Student: A tryptophan between a proline and a histidine marks this site on the target, a cytidyltransferase-like domain-containing protein.

The target sequence is MKAWNNRAPTVQLMGRYQPWHPGHTELFKRAHAKTGQVLIMVRDTHGIDDKNPFNFITVKNMIIAALSELGYVNENDYKILDVPNITNITYGRDVGYTIEKEDFDKEILKISATQIRKEMGL

The starting minibinder is EILDMSYEEFMEKGKKKAKKKGVDIEELPGLNLLFLFAYLFVLELERSSSSASSMESIWSKFFDFLEFVRKNPKSLSLEELFEIFKKIMNKN

A model of the two together, with the target as the first chain:
Amino acid sequence: MKAWNNRAPTVQLMGRYQPWHPGHTELFKRAHAKTGQVLIMVRDTHGIDDKNPFNFITVKNMIIAALSELGYVNENDYKILDVPNITNITYGRDVGYTIEKEDFDKEILKISATQIRKEMGL
Amino acid sequence: EILDMSYEEFMEKGKKKAKKKGVDIEELPGLNLLFLFAYLFVLELERSSSSASSMESIWSKFFDFLEFVRKNPKSLSLEELFEIFKKIMNKN
């Protein structure tokens, strides 16, 4: 297993992960396949509330547990970063990176849709 | 019953599973530990799941538990919350 290298190509993922579920794992697998290392940015919306019941440490623990099921190693295959409530991505010309949206199969989308409904109280 | 153990057994097994996965639980408050250990249980069920329909059902139950806790903040002990989690997970 190759050690994490800040200078190597890296895919970032960003989300609240309340909680990390199979849809997020699928996205991670695709990201990891591209570069071999993934930076997971957990948006911190100010601790525990009705939309974010888990604090950062709990979210991190859940991600580590989920990814260890597949043999991914924290601090090597990925790193987890607590980031503020980022609402805008701003760049100048010639930024040199790719912004991507991944599509999931319909079974994974059902899990994501179920979580969204519960968050909305539906 | 998919989940048939006491609160004490559940918490103890959760601690062992967390340590095997390299997860640091030393400073977690009790509610966060319960959530984490419920999540670990869900991952275990998912690993043994044979279909996407079973996986969706397992995760839907976990989300139901989270919704219950969200609607009933601070009204129940950890043991009472575990009993609710157990009832939800054991539904057909």
């Amino acid at each position: 297993m190759k050690a994490w290298n800040n200078r190597a190509p890296t895919v970032q993922l960003m989300g609240r992960y309340q909680p990390w579920h199979p849809g997020h794992t699928e996205l991670f697998k695709r990201a990891h396949a591209k570069t071999g290392q993934v930076l997971i940015m957990v948006r911190d919306t100010h601790g525990i509330d009705d939309k974010n019941p888990f604090n950062f440490i709990t979210v991190k623990n859940m991600i580590i547990a989920a990814l260890s099921e597949l043999g991914y190693v924290n601090e090597n295959d990925y790193k987890i970063l607590d980031v503020p409530n980022i609402t805008n991505i701003t760049y100048g010309r010639d930024v040199g990176y790719t912004i991507e949206k991944e599509d999931f199969d319909k079974e994974i989308l059902k899990i994501s849709a179920t979580q969204i409904r519960k968050e909305m109280g539906l | 019953e998919i989940l048939d153990m006491s609160y004490e057994e559940f918490m103890e097994k959760g601690k062992k599973k967390a340590k095997k996965k390299g997860v640091d639980i030393e400073e977690l408050p009790g509610l966060n530990l319960l959530f984490l250990f419920a999540y670990l249980f869900v991952l275990e069920l998912e690993r043994s799941s044979s279909s996407a329909s079973s996986m969706e059902s397992i995760w839907s139950k976990f989300f139901d538990f989270l919704e219950f806790v969200r609607k009933n903040p601070k009204s129940l002990s950890l043991e009472e919350l575990f009993e609710i989690f157990k009832k939800i997970m054991n539904k057909n």

How do they meet?

Tutor: Binder helix 2 lies against that tryptophan, Trp20, and target Phe54 and Met62, while helix 3 reaches from target Pro19 to Lys118. All structures and outcomes here are computed estimates, and none has been measured.

Student: Binder Glu67, in helix 3, grazes target Lys118. Is p.Glu67Leu a gain-of-affinity substitution?

Tutor: Yes, predicted affinity improves, and this mutant becomes the incumbent. Leucine packs against Lys118, probably suiting its hydrocarbon stem. Binder Glu56 and Ser60 gain hydrogen bonds to target Thr114 and Lys118, respectively.

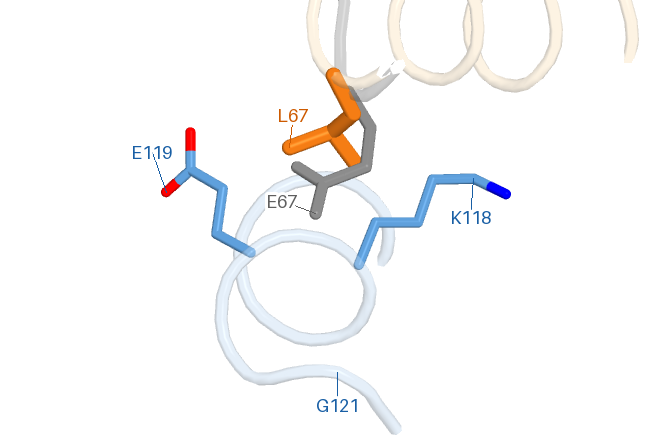
Binder p.Glu67Leu near target Lys118 and Glu119, with the old side chain gray, the new one orange and target residues blue. In every panel, a dashed line is a polar contact in that particular model; the description keeps to bonds found in a majority of the models.

Student: Binder Glu56 touches target Lys110 and Thr114; binder Phe63 meets target Pro19, Ile111, Gln115 and Lys118, the last shared with binder Leu67. Does p.Glu56Lys/p.Phe63Met/p.Leu67Asn make the association less stable?

Tutor: Yes, the modelled association is less stable than the incumbent's. Met63 keeps only Pro19, the other two disengage, and binder Asp64 loses its salt bridge to Lys118. The blame cannot be apportioned.

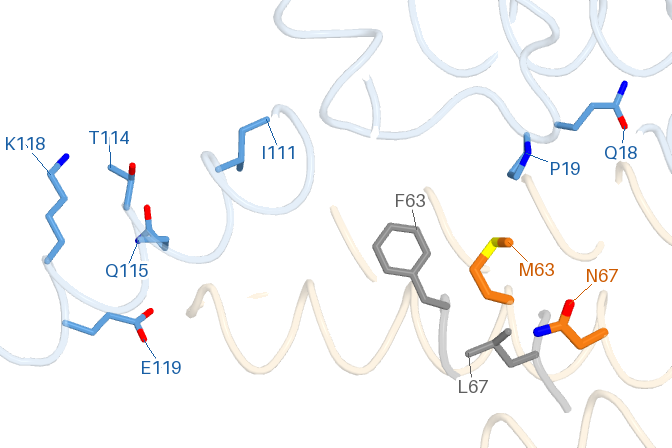
Binder p.Phe63Met/p.Leu67Asn near target Pro19, Ile111 and Lys118.

Student: What's the verdict on p.Glu56Lys alone, at that contact with target Lys110 and Thr114?

Tutor: Unfavourable, with much weaker predicted binding. The Thr114 hydrogen bond goes, and binder Met55 and Trp59 leave target Ile111. A positive charge beside Lys110 plausibly repels it.

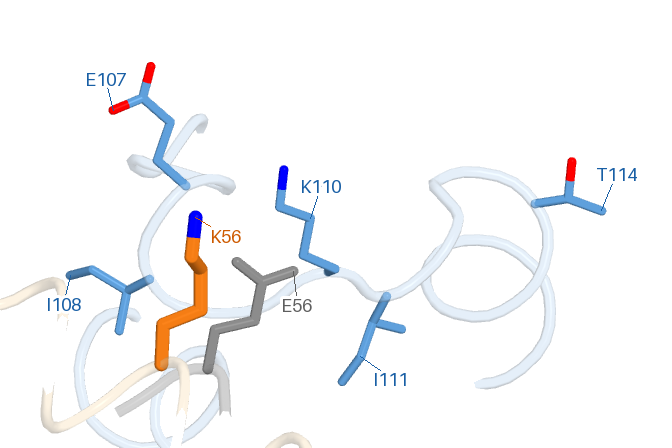
Binder p.Glu56Lys near target Lys110, Ile111 and Thr114.

Student: Binder loop residue Val23 rests on target Asn61, Ile64 and Ala65. Does p.Val23Ala gain affinity?

Tutor: No, it reduces predicted affinity. Alanine retains only Asn61, apparently too short to cover this patch of helix.

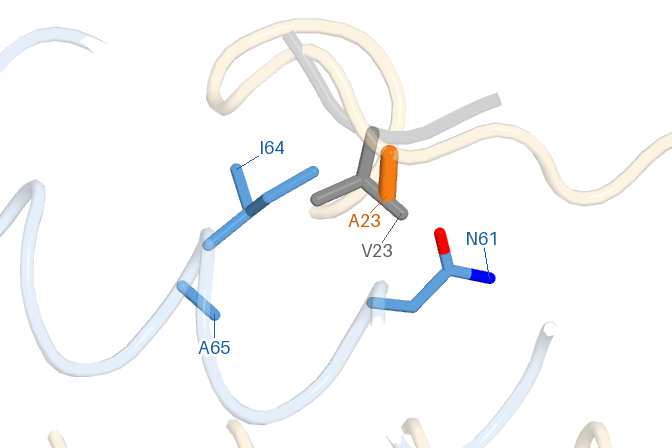
Binder p.Val23Ala near target Asn61, Ile64 and Ala65.

Student: Binder Lys21 meets target Ala65 and Glu69, binder Asp24 skims target Asn61, and binder Phe62 lies on target Pro19. Does p.Lys21Arg/p.Asp24Glu/p.Phe62Leu destabilize the association?

Tutor: Yes, it is predicted to be far less stable. Arg21 preserves the Glu69 salt bridge and Glu24 stays peripheral, but Leu62 loses Pro19. The missing ring may matter, though that mutation isn't tested alone.

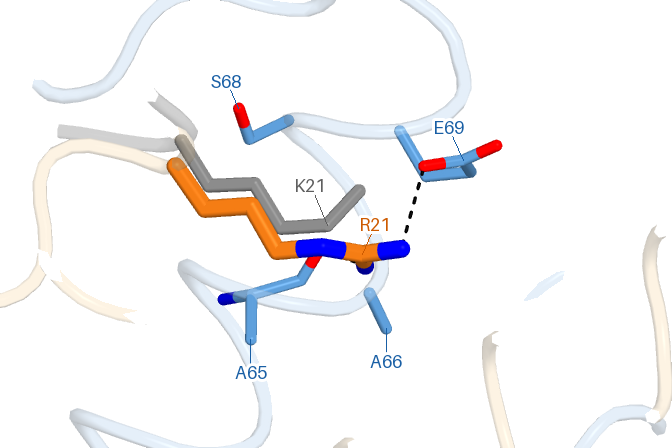
Binder p.Lys21Arg near target Ala65 and Glu69.

Student: Binder Glu46 brushes target Pro22, binder Met55 covers target Pro22 and Ile111, and binder Leu67 meets target Lys118. What's the verdict on p.Glu46Ala/p.Met55Leu/p.Leu67Asp?

Tutor: Unfavourable: computed binding is far weaker. None of the replacements holds a steady contact, suggesting that helix 3 loosens at both ends.

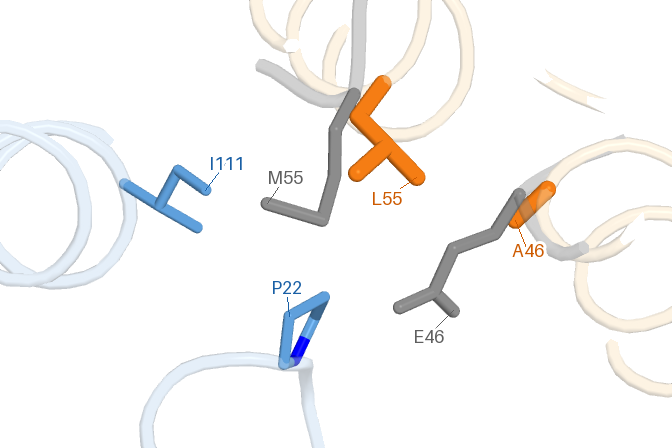
Binder p.Glu46Ala/p.Met55Leu near target Pro22 and Ile111.

Student: Is p.Glu46Ala/p.Glu56Lys/p.Phe63Met a gain in affinity? It replaces residues lying by target Pro22, Lys110 and Ile111, respectively.

Tutor: No, predicted affinity falls sharply. The binder shifts, with its Lys56 on target Ile108 and its Met63 on target Pro19 and Ile116. These contacts apparently cannot replace the lost polar links to target Thr114 and Lys118.

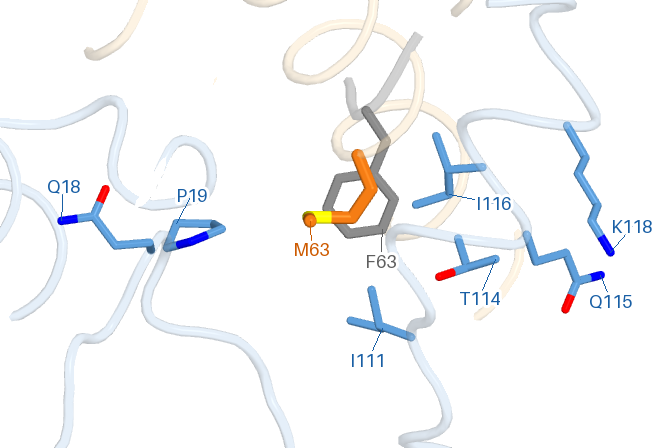
Binder p.Phe63Met near target Pro19, Ile111 and Ile116.

Student: Binder Tyr39, in helix 2, nestles against target Pro19, Trp20 and Met62, hydrogen bonding to the Trp20 backbone. Does p.Tyr39Met make the association less stable?

Tutor: Yes, far less stable in the prediction, which no longer places the binder reliably. Methionine lacks both ring and hydroxyl, so it probably removes an anchor.

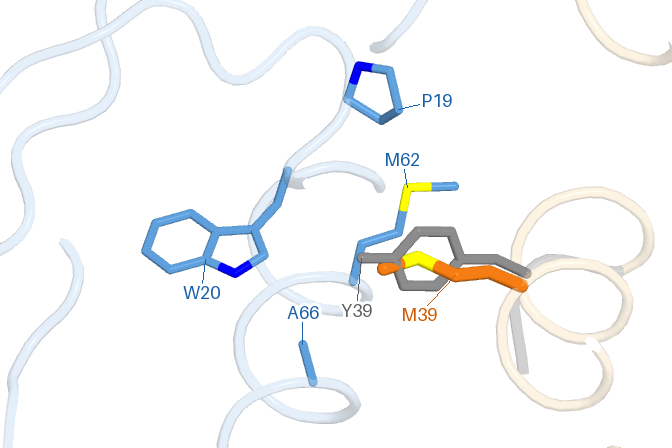
Binder p.Tyr39Met near target Pro19, Trp20 and Met62.

Student: Binder Phe63 sits among target Pro19, Ile111, Gln115 and Lys118. What's the verdict on p.Phe63Tyr?

Tutor: Unfavourable, with much weaker modelled binding. Tyrosine trades Ile111 for target Thr114, which loses its hydrogen bond to binder Glu56. The added hydroxyl may crowd this spot or be costly to bury.

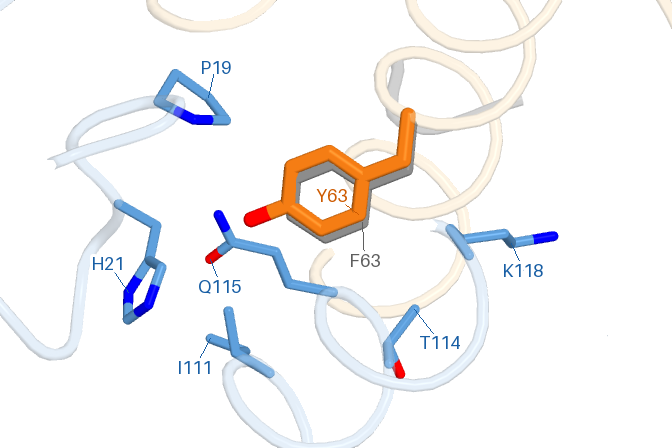
Binder p.Phe63Tyr near target Pro19, Ile111 and Thr114.

Student: Binder Val23 covers target Asn61, Ile64 and Ala65, binder Leu28 grazes target Ile57 and Asn61, and binder Phe35 meets target Phe54. Does p.Val23Ile/p.Leu28Ile/p.Phe35Leu raise affinity?

Tutor: No, expected affinity drops. Ile28 packs against Ile57 and Leu35 keeps Phe54, but Ile23 loses Ile64. Helix 3 also loses hydrogen bonds, so these conservative changes may disturb the wider fit.

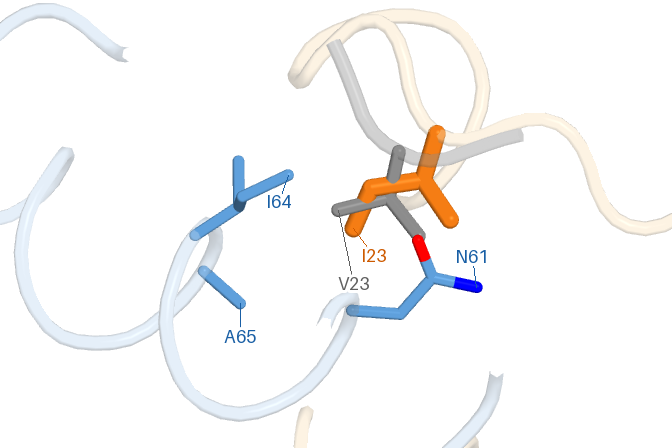
Binder p.Val23Ile near target Asn61, Ile64 and Ala65.

Student: Binder Asp24 hardly reaches target Asn61 in the incumbent. Does p.Asp24Gln destabilize the association?

Tutor: No, predicted stability is about the same, and the incumbent stays. Glutamine is equally peripheral, suggesting that this charge matters little.

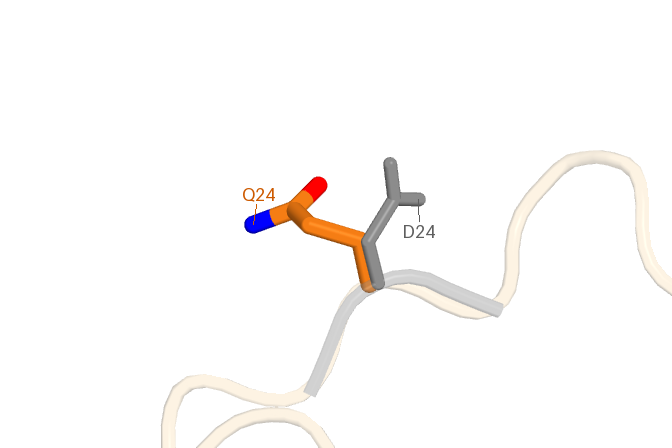
Binder p.Asp24Gln, with no target residue near enough to draw.

Student: Binder Leu28 and Glu46 skim the target, while binder Glu56 holds target Lys110 and Thr114. What's the verdict on p.Leu28Gly/p.Glu46Tyr/p.Glu56Arg?

Tutor: Unfavourable: predicted binding is far weaker. The binder shifts, and its Tyr46 settles on target Pro22 as its Met55 leaves. Gly28 and Arg56 make no lasting contact. Charge reversal at 56 is again a suspect.

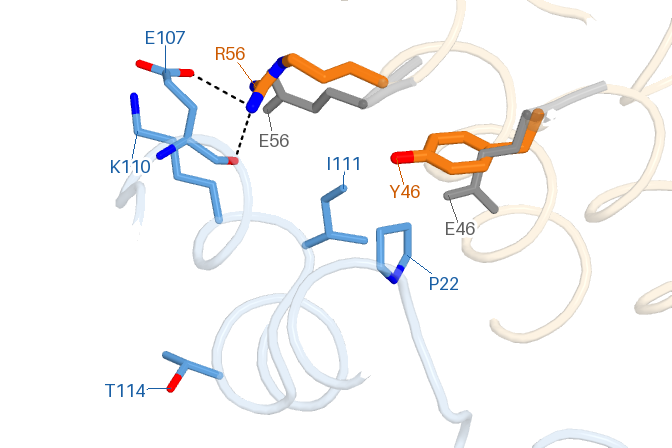
Binder p.Glu46Tyr/p.Glu56Arg near target Pro22, Lys110 and Thr114.

Student: Binder Leu67 leans on target Lys118. Is p.Leu67Asp a gain-of-affinity substitution?

Tutor: No, it reduces computed affinity. Aspartate still touches Lys118, but the hydrogen bonds from binder Glu56 and Ser60 disappear. An opposite charge seems less useful here than a nonpolar surface.

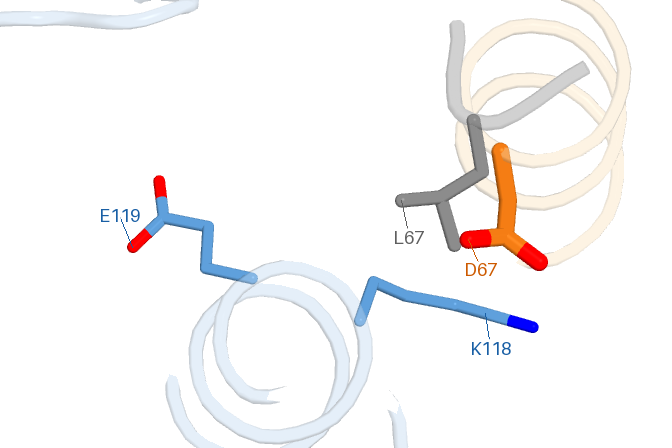
Binder p.Leu67Asp near target Lys118 and Glu119.

Student: In helix 2, binder Asn32 brushes target Asn55 and Thr58, binder Phe35 meets target Phe54, and binder Tyr39 holds target Pro19, Trp20 and Met62. Does p.Asn32His/p.Phe35Trp/p.Tyr39Ile make the association less stable?

Tutor: Yes, the modelled association is far less stable. The binder's placement is too uncertain to read new contacts. Losing Tyr39 is a likely cause, given p.Tyr39Met, though the other mutations may contribute.

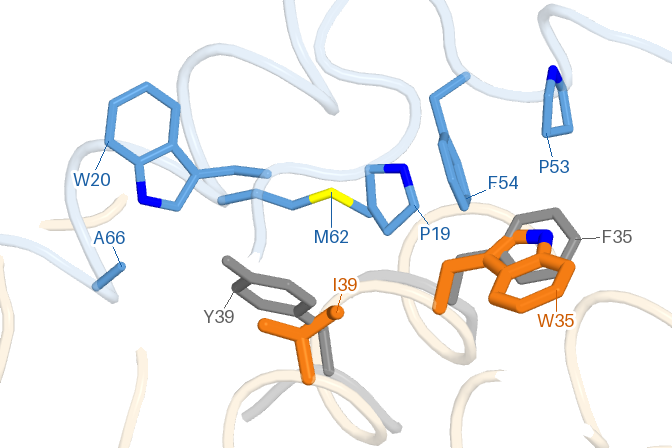
Binder p.Phe35Trp/p.Tyr39Ile near target Pro19, Trp20, Phe54 and Met62.

Student: Back where binder Leu67 meets target Lys118, what's the verdict on p.Leu67Tyr?

Tutor: Neutral. Predicted binding is about the same, so leucine stays. Tyrosine packs against target Lys118 and Gly121, its ring presumably supplying a comparable surface.

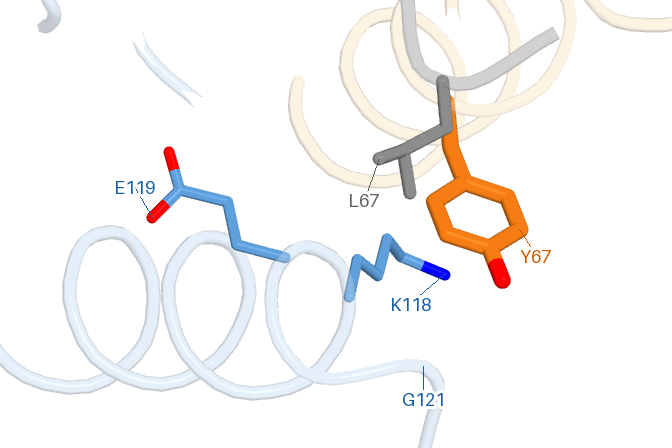
Binder p.Leu67Tyr near target Lys118, Glu119 and Gly121.

Student: Binder loop residue Glu27 has no lasting target contact, binder Asn32 skims target Asn55 and Thr58, and binder Leu66 rests on target Pro19 and Phe54. Does p.Glu27Gln/p.Asn32Gln/p.Leu66Ile gain affinity?

Tutor: Yes, predicted affinity improves, and this mutant becomes the incumbent. Gln27 stays free, while Gln32 hydrogen bonds to target Thr58 and the backbone of target Pro53 and Asn55. Ile66 now covers Pro53 and Phe54. Glutamine's longer reach plausibly helps, but no mutant separates these three changes.

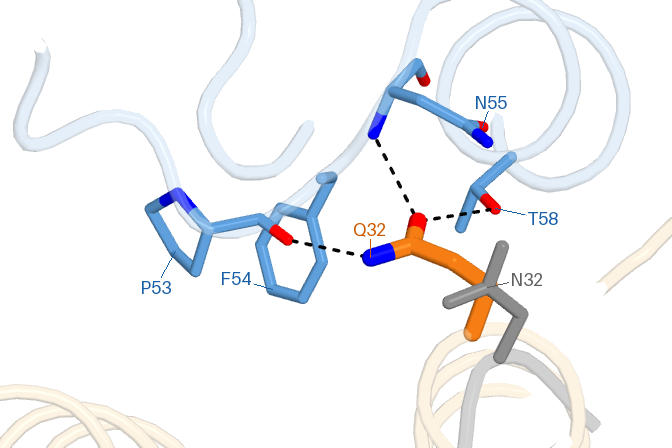
Binder p.Asn32Gln near target Pro53, Phe54, Asn55 and Thr58.

Student: Which design comes out best overall?

Tutor: The one carrying p.Glu27Gln/p.Asn32Gln/p.Leu66Ile/p.Glu67Leu. It is predicted to bind far better than the start, with a confidently modelled interface.

Its sequence is EILDMSYEEFMEKGKKKAKKKGVDIEQLPGLQLLFLFAYLFVLELERSSSSASSMESIWSKFFDFILFVRKNPKSLSLEELFEIFKKIMNKN

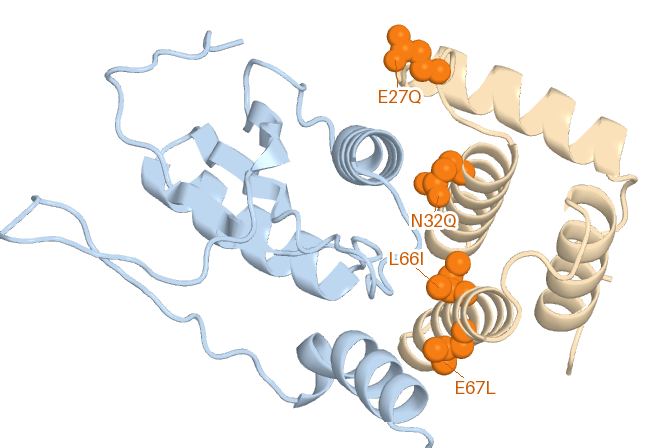
The final complex, with the target pale blue, the binder pale orange and the side chains that differ from the start as orange spheres.

Student: What does this target want from a binder?

Tutor: The predictions favour an aromatic core over target Pro19 to Pro22, built from binder Tyr39, Trp59, Phe62 and Phe63, with single mutations supporting the importance of Tyr39 and Phe63. Around it, they favour binder Val23 against target Ile64, binder Glu56 beside target Lys110 and Thr114, and leucine or tyrosine at binder position 67 against target Lys118. Binder Gln32 and Ile66 appear to suit the target loop around Phe54, though their evidence is joint. They argue against replacing Tyr39, adding a hydroxyl at 63, shrinking 23, or placing a positive charge at 56 or a negative one at 67.